Researcher: The target is a DUF3887 domain-containing protein: MIRMRALLGLTLVSLFGAGCGDRLAGATERAQAVLEARKANDIDRSLTAYGPTFYTHVSRDAWRAKLIETGRAAGQIEEYELAAWSSHYGVGWGRTGGVVQLKYRVRYALRAGDEVFVIFRPWFIGDAQLAGHHIVVPPERESGAPKSVK

The starting binder is: EPPRLDVEISLLGDLSPDLRARVRRDFGLTDEDDEDDVFVLREDPRTYFVFQRKKGTFSAHVSVEIQ

Folding the sequences together gives this model.
Amino acid sequence: MIRMRALLGLTLVSLFGAGCGDRLAGATERAQAVLEARKANDIDRSLTAYGPTFYTHVSRDAWRAKLIETGRAAGQIEEYELAAWSSHYGVGWGRTGGVVQLKYRVRYALRAGDEVFVIFRPWFIGDAQLAGHHIVVPPERESGAPKSVK
Amino acid sequence: EPPRLDVEISLLGDLSPDLRARVRRDFGLTDEDDEDDVFVLREDPRTYFVFQRKKGTFSAHVSVEIQ
């Protein structure tokens, strides 16, 4: 067992994972591959960034249709920025890795919204997998009005 | 540097009955899905993902909410 006096539990993780930010960096690469492809209006390229487990719960064709509908309703992605993140590592997640959630604030041509990506990173072997994606486009920026409808 | 996202992690079995039923419906969960093996990750009441520990996979809440 290796210990560092300054940080107990973090010492173990820090010593073995000198790039703890590496988890976040790999996760942002996955999310940004989706966002950049959609910004370029290349929906089919965006579909290649999702992991195989994402597609066990939604078909590739169904998700393509959802992304196309988003583009029709909100407009093409013009800008995005990482607004918040979380990273969780735990034994209750089986014997593998961690989960990163990335919340992006996204500006579309007609609207603004949030997109949350969930990335699973296997501990032993395997690349980060984009495993979840949720898109919320509220009405507030649609009209340019200062107050929300309902 | 962006702030930490405040994520609530719960077991499916620990959710209120209404939320548990909604999660089951949204992710197509059946009686075969053990409520103590399914984790629900929420950022707010309407944004959530499901992690099925036994399967080692995430189920996307495939949702586009355009209002």

Modeller: All structures and binding outcomes here come from computation, not experiment.

Researcher: The first design is I66V+Q67S. Binder I66 touches target T70, A73 and V137, while terminal Q67 touches target P139. What happens?

Modeller: Predicted affinity is about the same, so the starting binder remains the parent. V66 touches only target V137, while S67 preserves backbone hydrogen bonds to target R111 and V137, which may explain the tolerance.

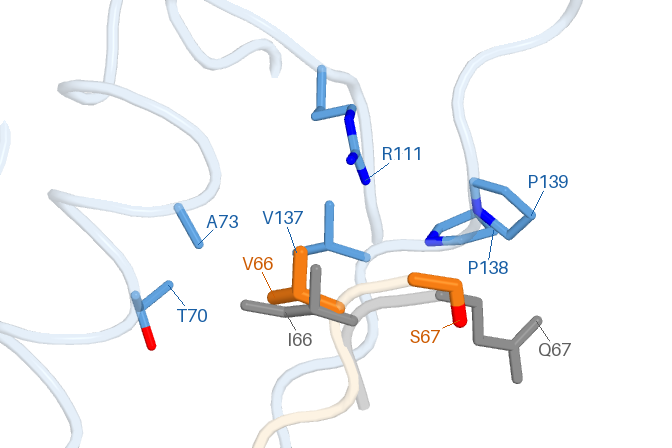
I66V+Q67S near target T70, V137 and P139, with old side chains gray, new ones orange and target residues blue. Here and below, any dashes link polar atoms that lie close in one sampled model; the text goes by what most predictions agree on, which may be fewer bonds.

Researcher: And P3S+T47V? Binder loop residue P3 pairs with the backbone of target W85, and strand residue T47 meets target V116 and H134.

Modeller: This is predicted to bind better and becomes the parent. S3 adds backbone and side-chain hydrogen bonds to target A83, while V47 only grazes target H134. The backbone NH that proline lacks may help, though neither replacement is isolated.

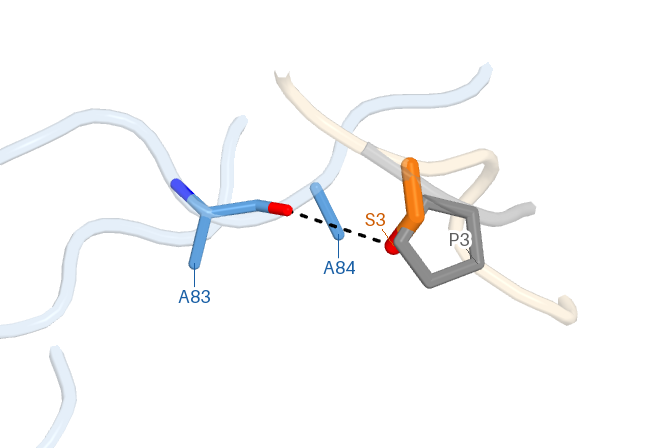
P3S beside target A83 and A84.

Researcher: What about E65P? In the binder's last strand, E65 makes backbone hydrogen bonds with target I135 and V137.

Modeller: Predicted affinity is far lower, so E65 stays. No reliable bound structure emerges. Proline cannot donate a backbone hydrogen bond and probably disrupts the strand pairing.

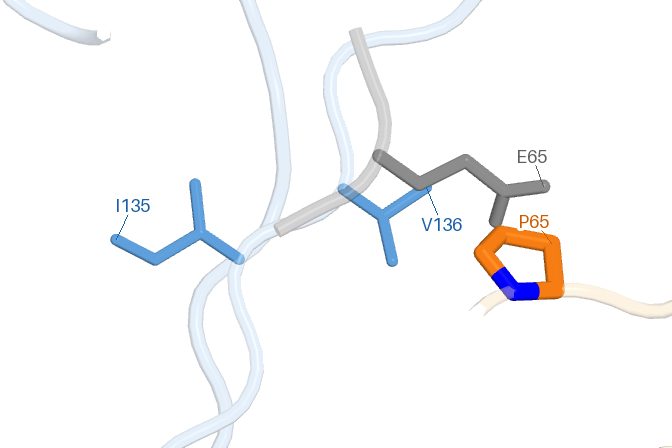
E65P overlaid on the parent's pose, near target I135 and V136.

Researcher: S10F+V64K changes two binder strands. S10 has no steady partner, while V64 rests against target W63, K66 and I135.

Modeller: Binding is much less likely, by the model, and the parent stands. The binder's placement is uncertain. Lysine may fit poorly in a largely nonpolar site beside target K66, but S10F could also contribute.

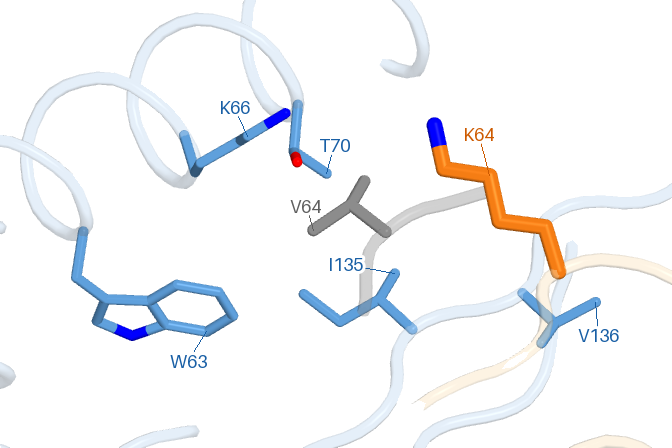
V64K overlaid on the parent's pose, near target W63, K66 and I135.

Researcher: How does S3A+F49N fare? Binder S3 bonds to target A83 and W85, and strand residue F49 touches target V99.

Modeller: It is predicted to bind far worse and is dropped. The model cannot place it confidently. Losing aromatic packing is a plausible cause, although the serine hydroxyl disappears too.

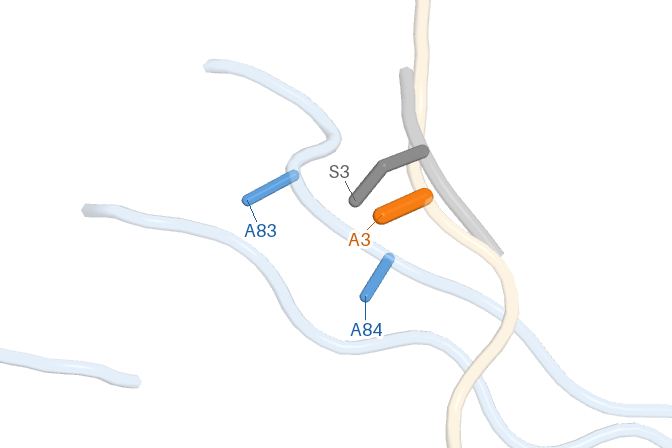
S3A beside target A83 and A84.

Researcher: And D14I+F58Y? Binder loop residue D14 makes no consistent contact, and strand residue F58 lies against target T96 and F120.

Modeller: The parent stays, because predicted affinity is far lower. There is no dependable pose to inspect. The added hydroxyl might be awkward near target F120, or isoleucine might disturb the binder's loop.

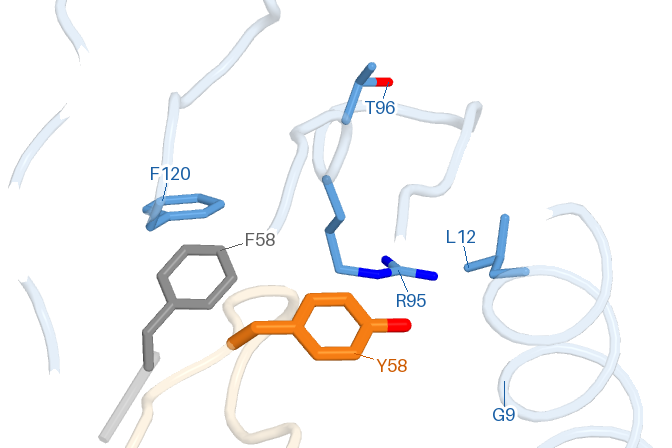
F58Y near target R95, T96 and F120.

Researcher: What does F51Y do alone? That binder strand position touches target loop residues V91, G92 and R95.

Modeller: Predicted affinity is much higher, making this the parent. Y51 hydrogen-bonds to the backbone of target V91 and G92. Its hydroxyl probably satisfies exposed backbone groups while the ring is retained, though contacts also shift elsewhere.

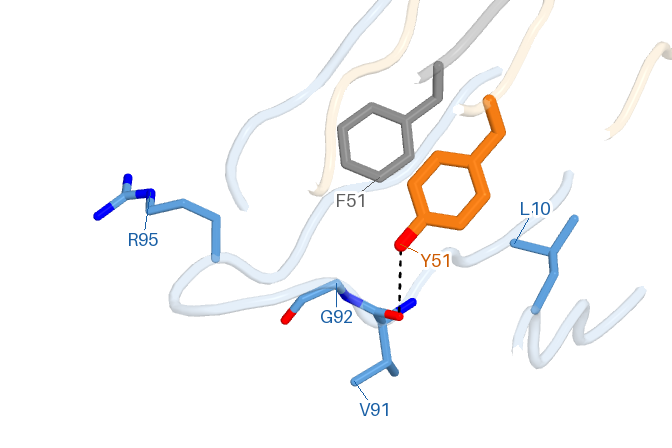
F51Y near target V91, G92 and R95.

Researcher: Next is E43Q+I66T. Binder strand residue E43 forms a salt bridge with target K103, and I66 meets target T70, A73 and V137.

Modeller: This design is predicted to bind much worse and is set aside. The pose shifts, Q43 touches target V116, and T66 only brushes target V137 and P139. Lost charge pairing, lost nonpolar packing or both could be responsible.

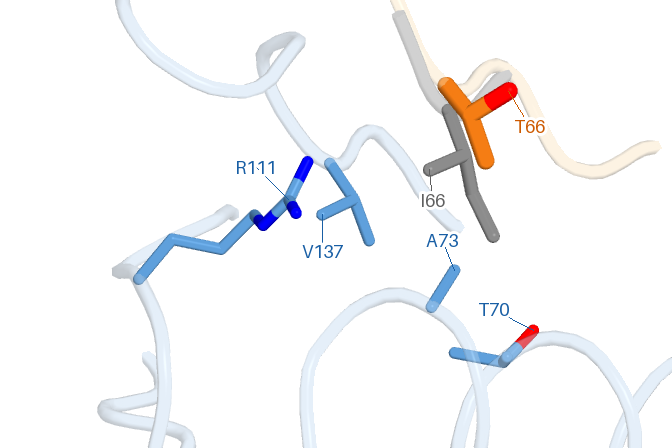
I66T near target T70, A73 and V137.

Researcher: What of Y51Q+V64M? Binder Y51 bonds to target V91 and G92, while V64 sits against target W63, K66 and I135.

Modeller: By the model, it is far less likely to bind, so neither replacement is kept. Q51 loses those bonds and scarcely reaches target G90. M64 keeps its partners and adds target T70. That suggests the missing tyrosine matters, though methionine could crowd its site.

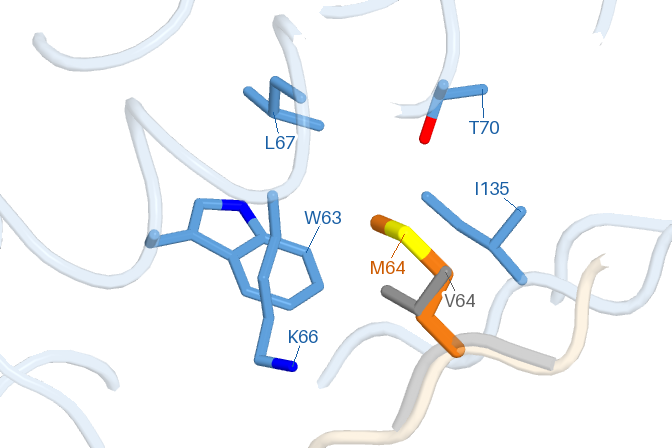
V64M among target W63, K66, T70 and I135.

Researcher: And F39Y+Q67W? Binder strand residue F39 touches target L10, and Q67 lies against target P139.

Modeller: Predicted affinity is higher, and both replacements carry forward. Y39 has no steady contact, while W67 keeps the backbone bonds and covers target P138 as well as P139. Aromatic rings often stack well on prolines, a possible source of the gain.

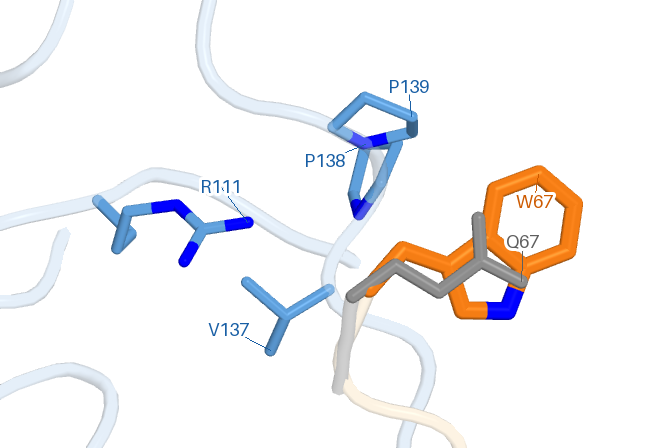
Q67W near target R111, V137, P138 and P139.

Researcher: Y39F+W67N revisits those binder positions, with Y39 free of the target and W67 against its prolines. What follows?

Modeller: It is predicted to bind worse, leaving the parent in place. F39 touches target A6 and L10, and N67 keeps the backbone bonds but loses target P138. This fits a benefit from tryptophan, although both positions again change together.

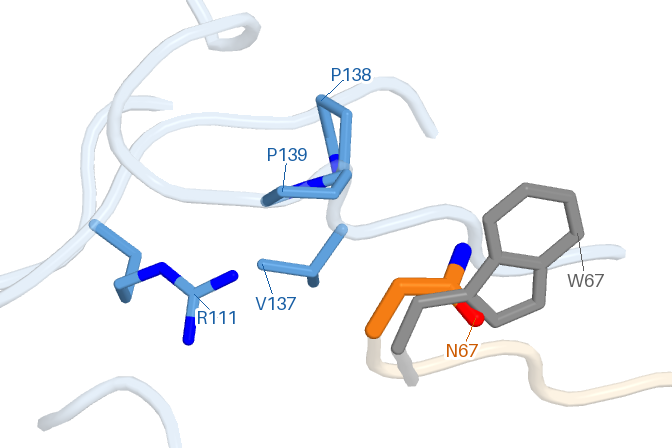
W67N near target R111, V137, P138 and P139.

Researcher: What about L5Y? Binder loop residue L5 contacts target A84, W85, Q101 and K103.

Modeller: Predicted affinity is much lower, so leucine stays. Y5 trades target Q101 for S86, and binder S3 loses its side-chain bond to target A83. The larger ring may displace this segment, but the contacts hardly explain so large a drop.

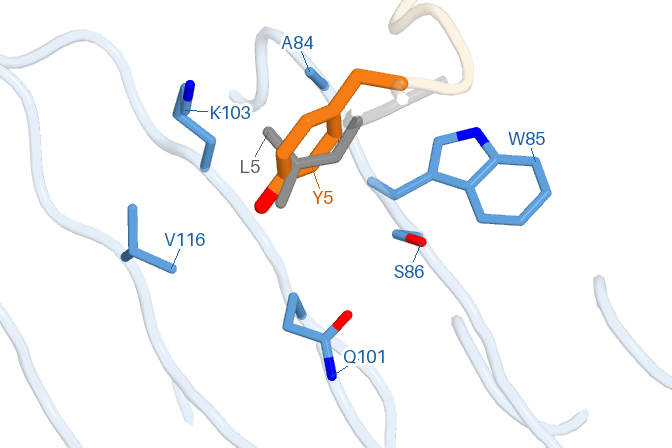
L5Y among target A84, W85, S86, Q101 and K103.

Researcher: And Y51M+F58N? In the current parent, binder Y51 rests on target W93 and binder F58 on target F120.

Modeller: The model makes binding far less likely, and the design is discarded. No trustworthy pose emerges. Removing both rings probably costs packing, though their shares cannot be separated.

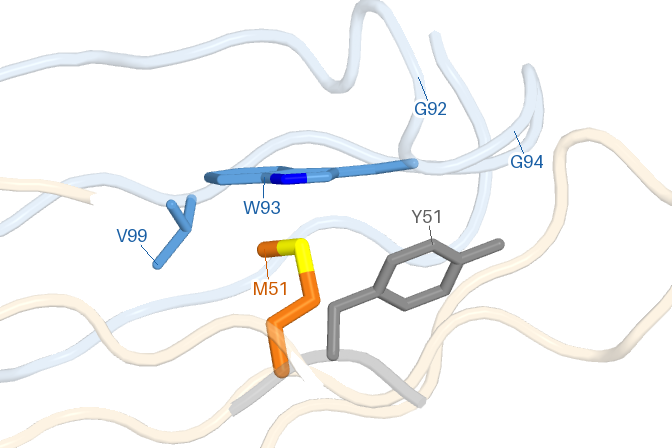
Y51M overlaid on the parent's pose, near target G92, W93 and V99.

Researcher: How about F49Q alone? Binder F49 now touches target W93 and V99.

Modeller: It is predicted to bind far worse, so F49 remains. Q49 hydrogen-bonds to target Q101 and touches target V118. That bond apparently cannot make up for nonpolar packing, consistent with the earlier design containing F49N.

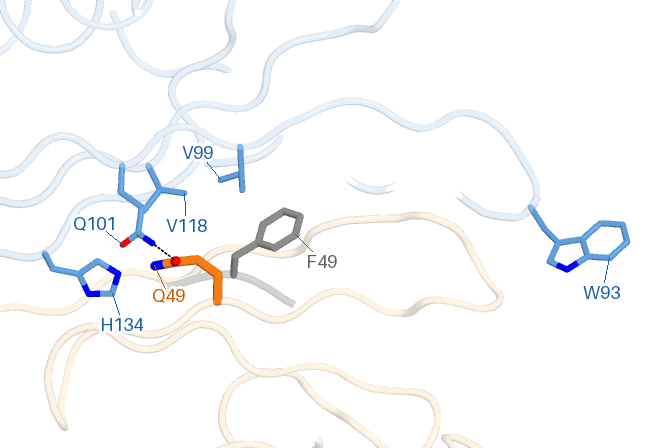
F49Q near target W93, V99, Q101 and V118.

Researcher: L41I+S59D alters two binder strands. L41 contacts target H88 and Q101, while S59 just grazes target H57.

Modeller: Predicted affinity is higher, and this becomes the parent. I41 meets target L12, D59 hydrogen-bonds to target H57, and binder Y39 gains a hydrogen bond to target T11. Aspartate suits a histidine partner, but repacking around I41 may matter too.

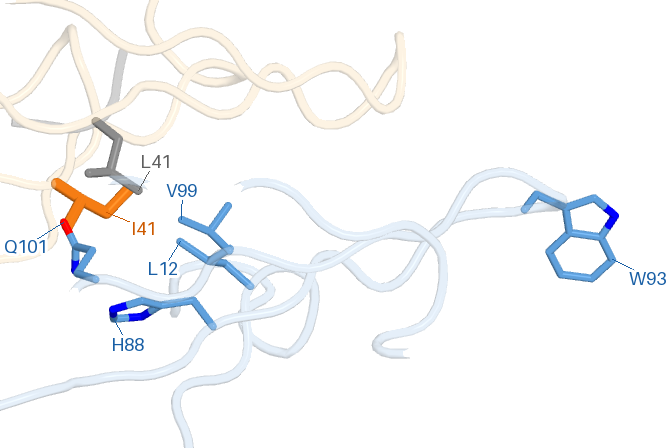
L41I near target L12, H88 and Q101.

Researcher: And S3A alone? Binder S3 pairs with target A83 and W85, its hydroxyl also bonding to A83.

Modeller: Predicted affinity is essentially unchanged, and the parent keeps serine. A3 retains the backbone bonds, so the hydroxyl seems dispensable. That points to F49N as the likelier problem in S3A+F49N.

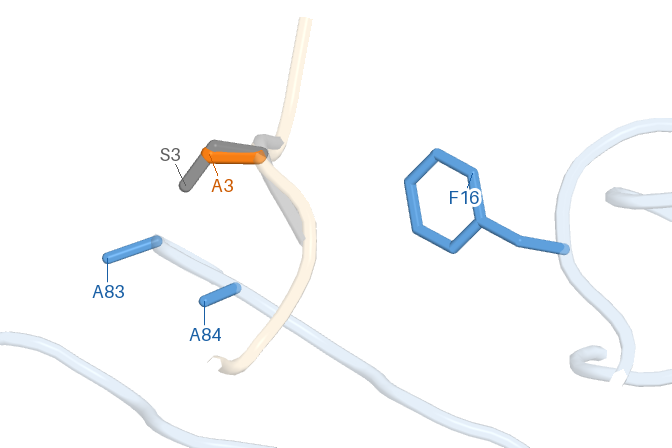
S3A near target F16, A83 and A84.

Researcher: Which design is best overall?

Modeller: The one carrying P3S+F39Y+L41I+T47V+F51Y+S59D+Q67W, predicted to bind far better than the start: EPSRLDVEISLLGDLSPDLRARVRRDFGLTDEDDEDDVYVIREDPRVYFVYQRKKGTFDAHVSVEIW

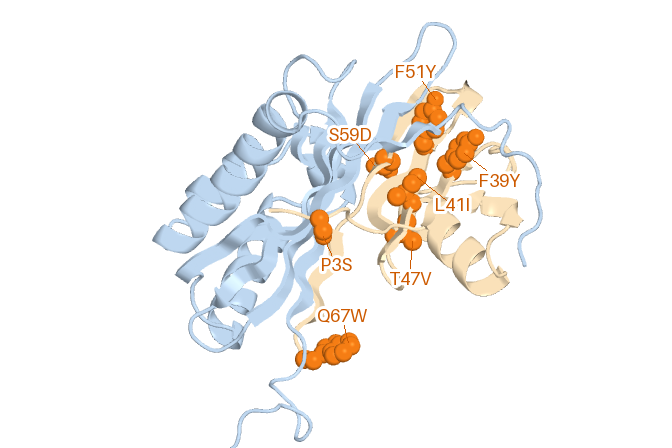
The final complex, with the target pale blue, the binder pale orange and side chains that differ from the start as orange spheres.

Researcher: What does this target want from a binder?

Modeller: The predictions favor backbone pairing at both ends: binder positions 3 and 5 with target A83 and W85, and the binder's last strand with target H133, I135 and V137. In the binder, serine or alanine suits position 3 and leucine suits 5, while tyrosine at 5 and proline at 65 are best avoided.

Between those ends, they favor binder F49 against target V99 and V118, and binder Y51, which ends up beside target T11, L12 and G90, although its partners vary between models. Swapping either ring for a polar amide is disfavored.

Less certainly, because the evidence comes from paired replacements, they favor binder F58 against target F120, nonpolar binder V64 and I66 along the target helix, binder W67 over the target's prolines, and acidic binder residues 43 and 59 facing target K103 and H57. Lysine at binder position 64 looks risky, as does trading nonpolar packing for a new hydrogen bond.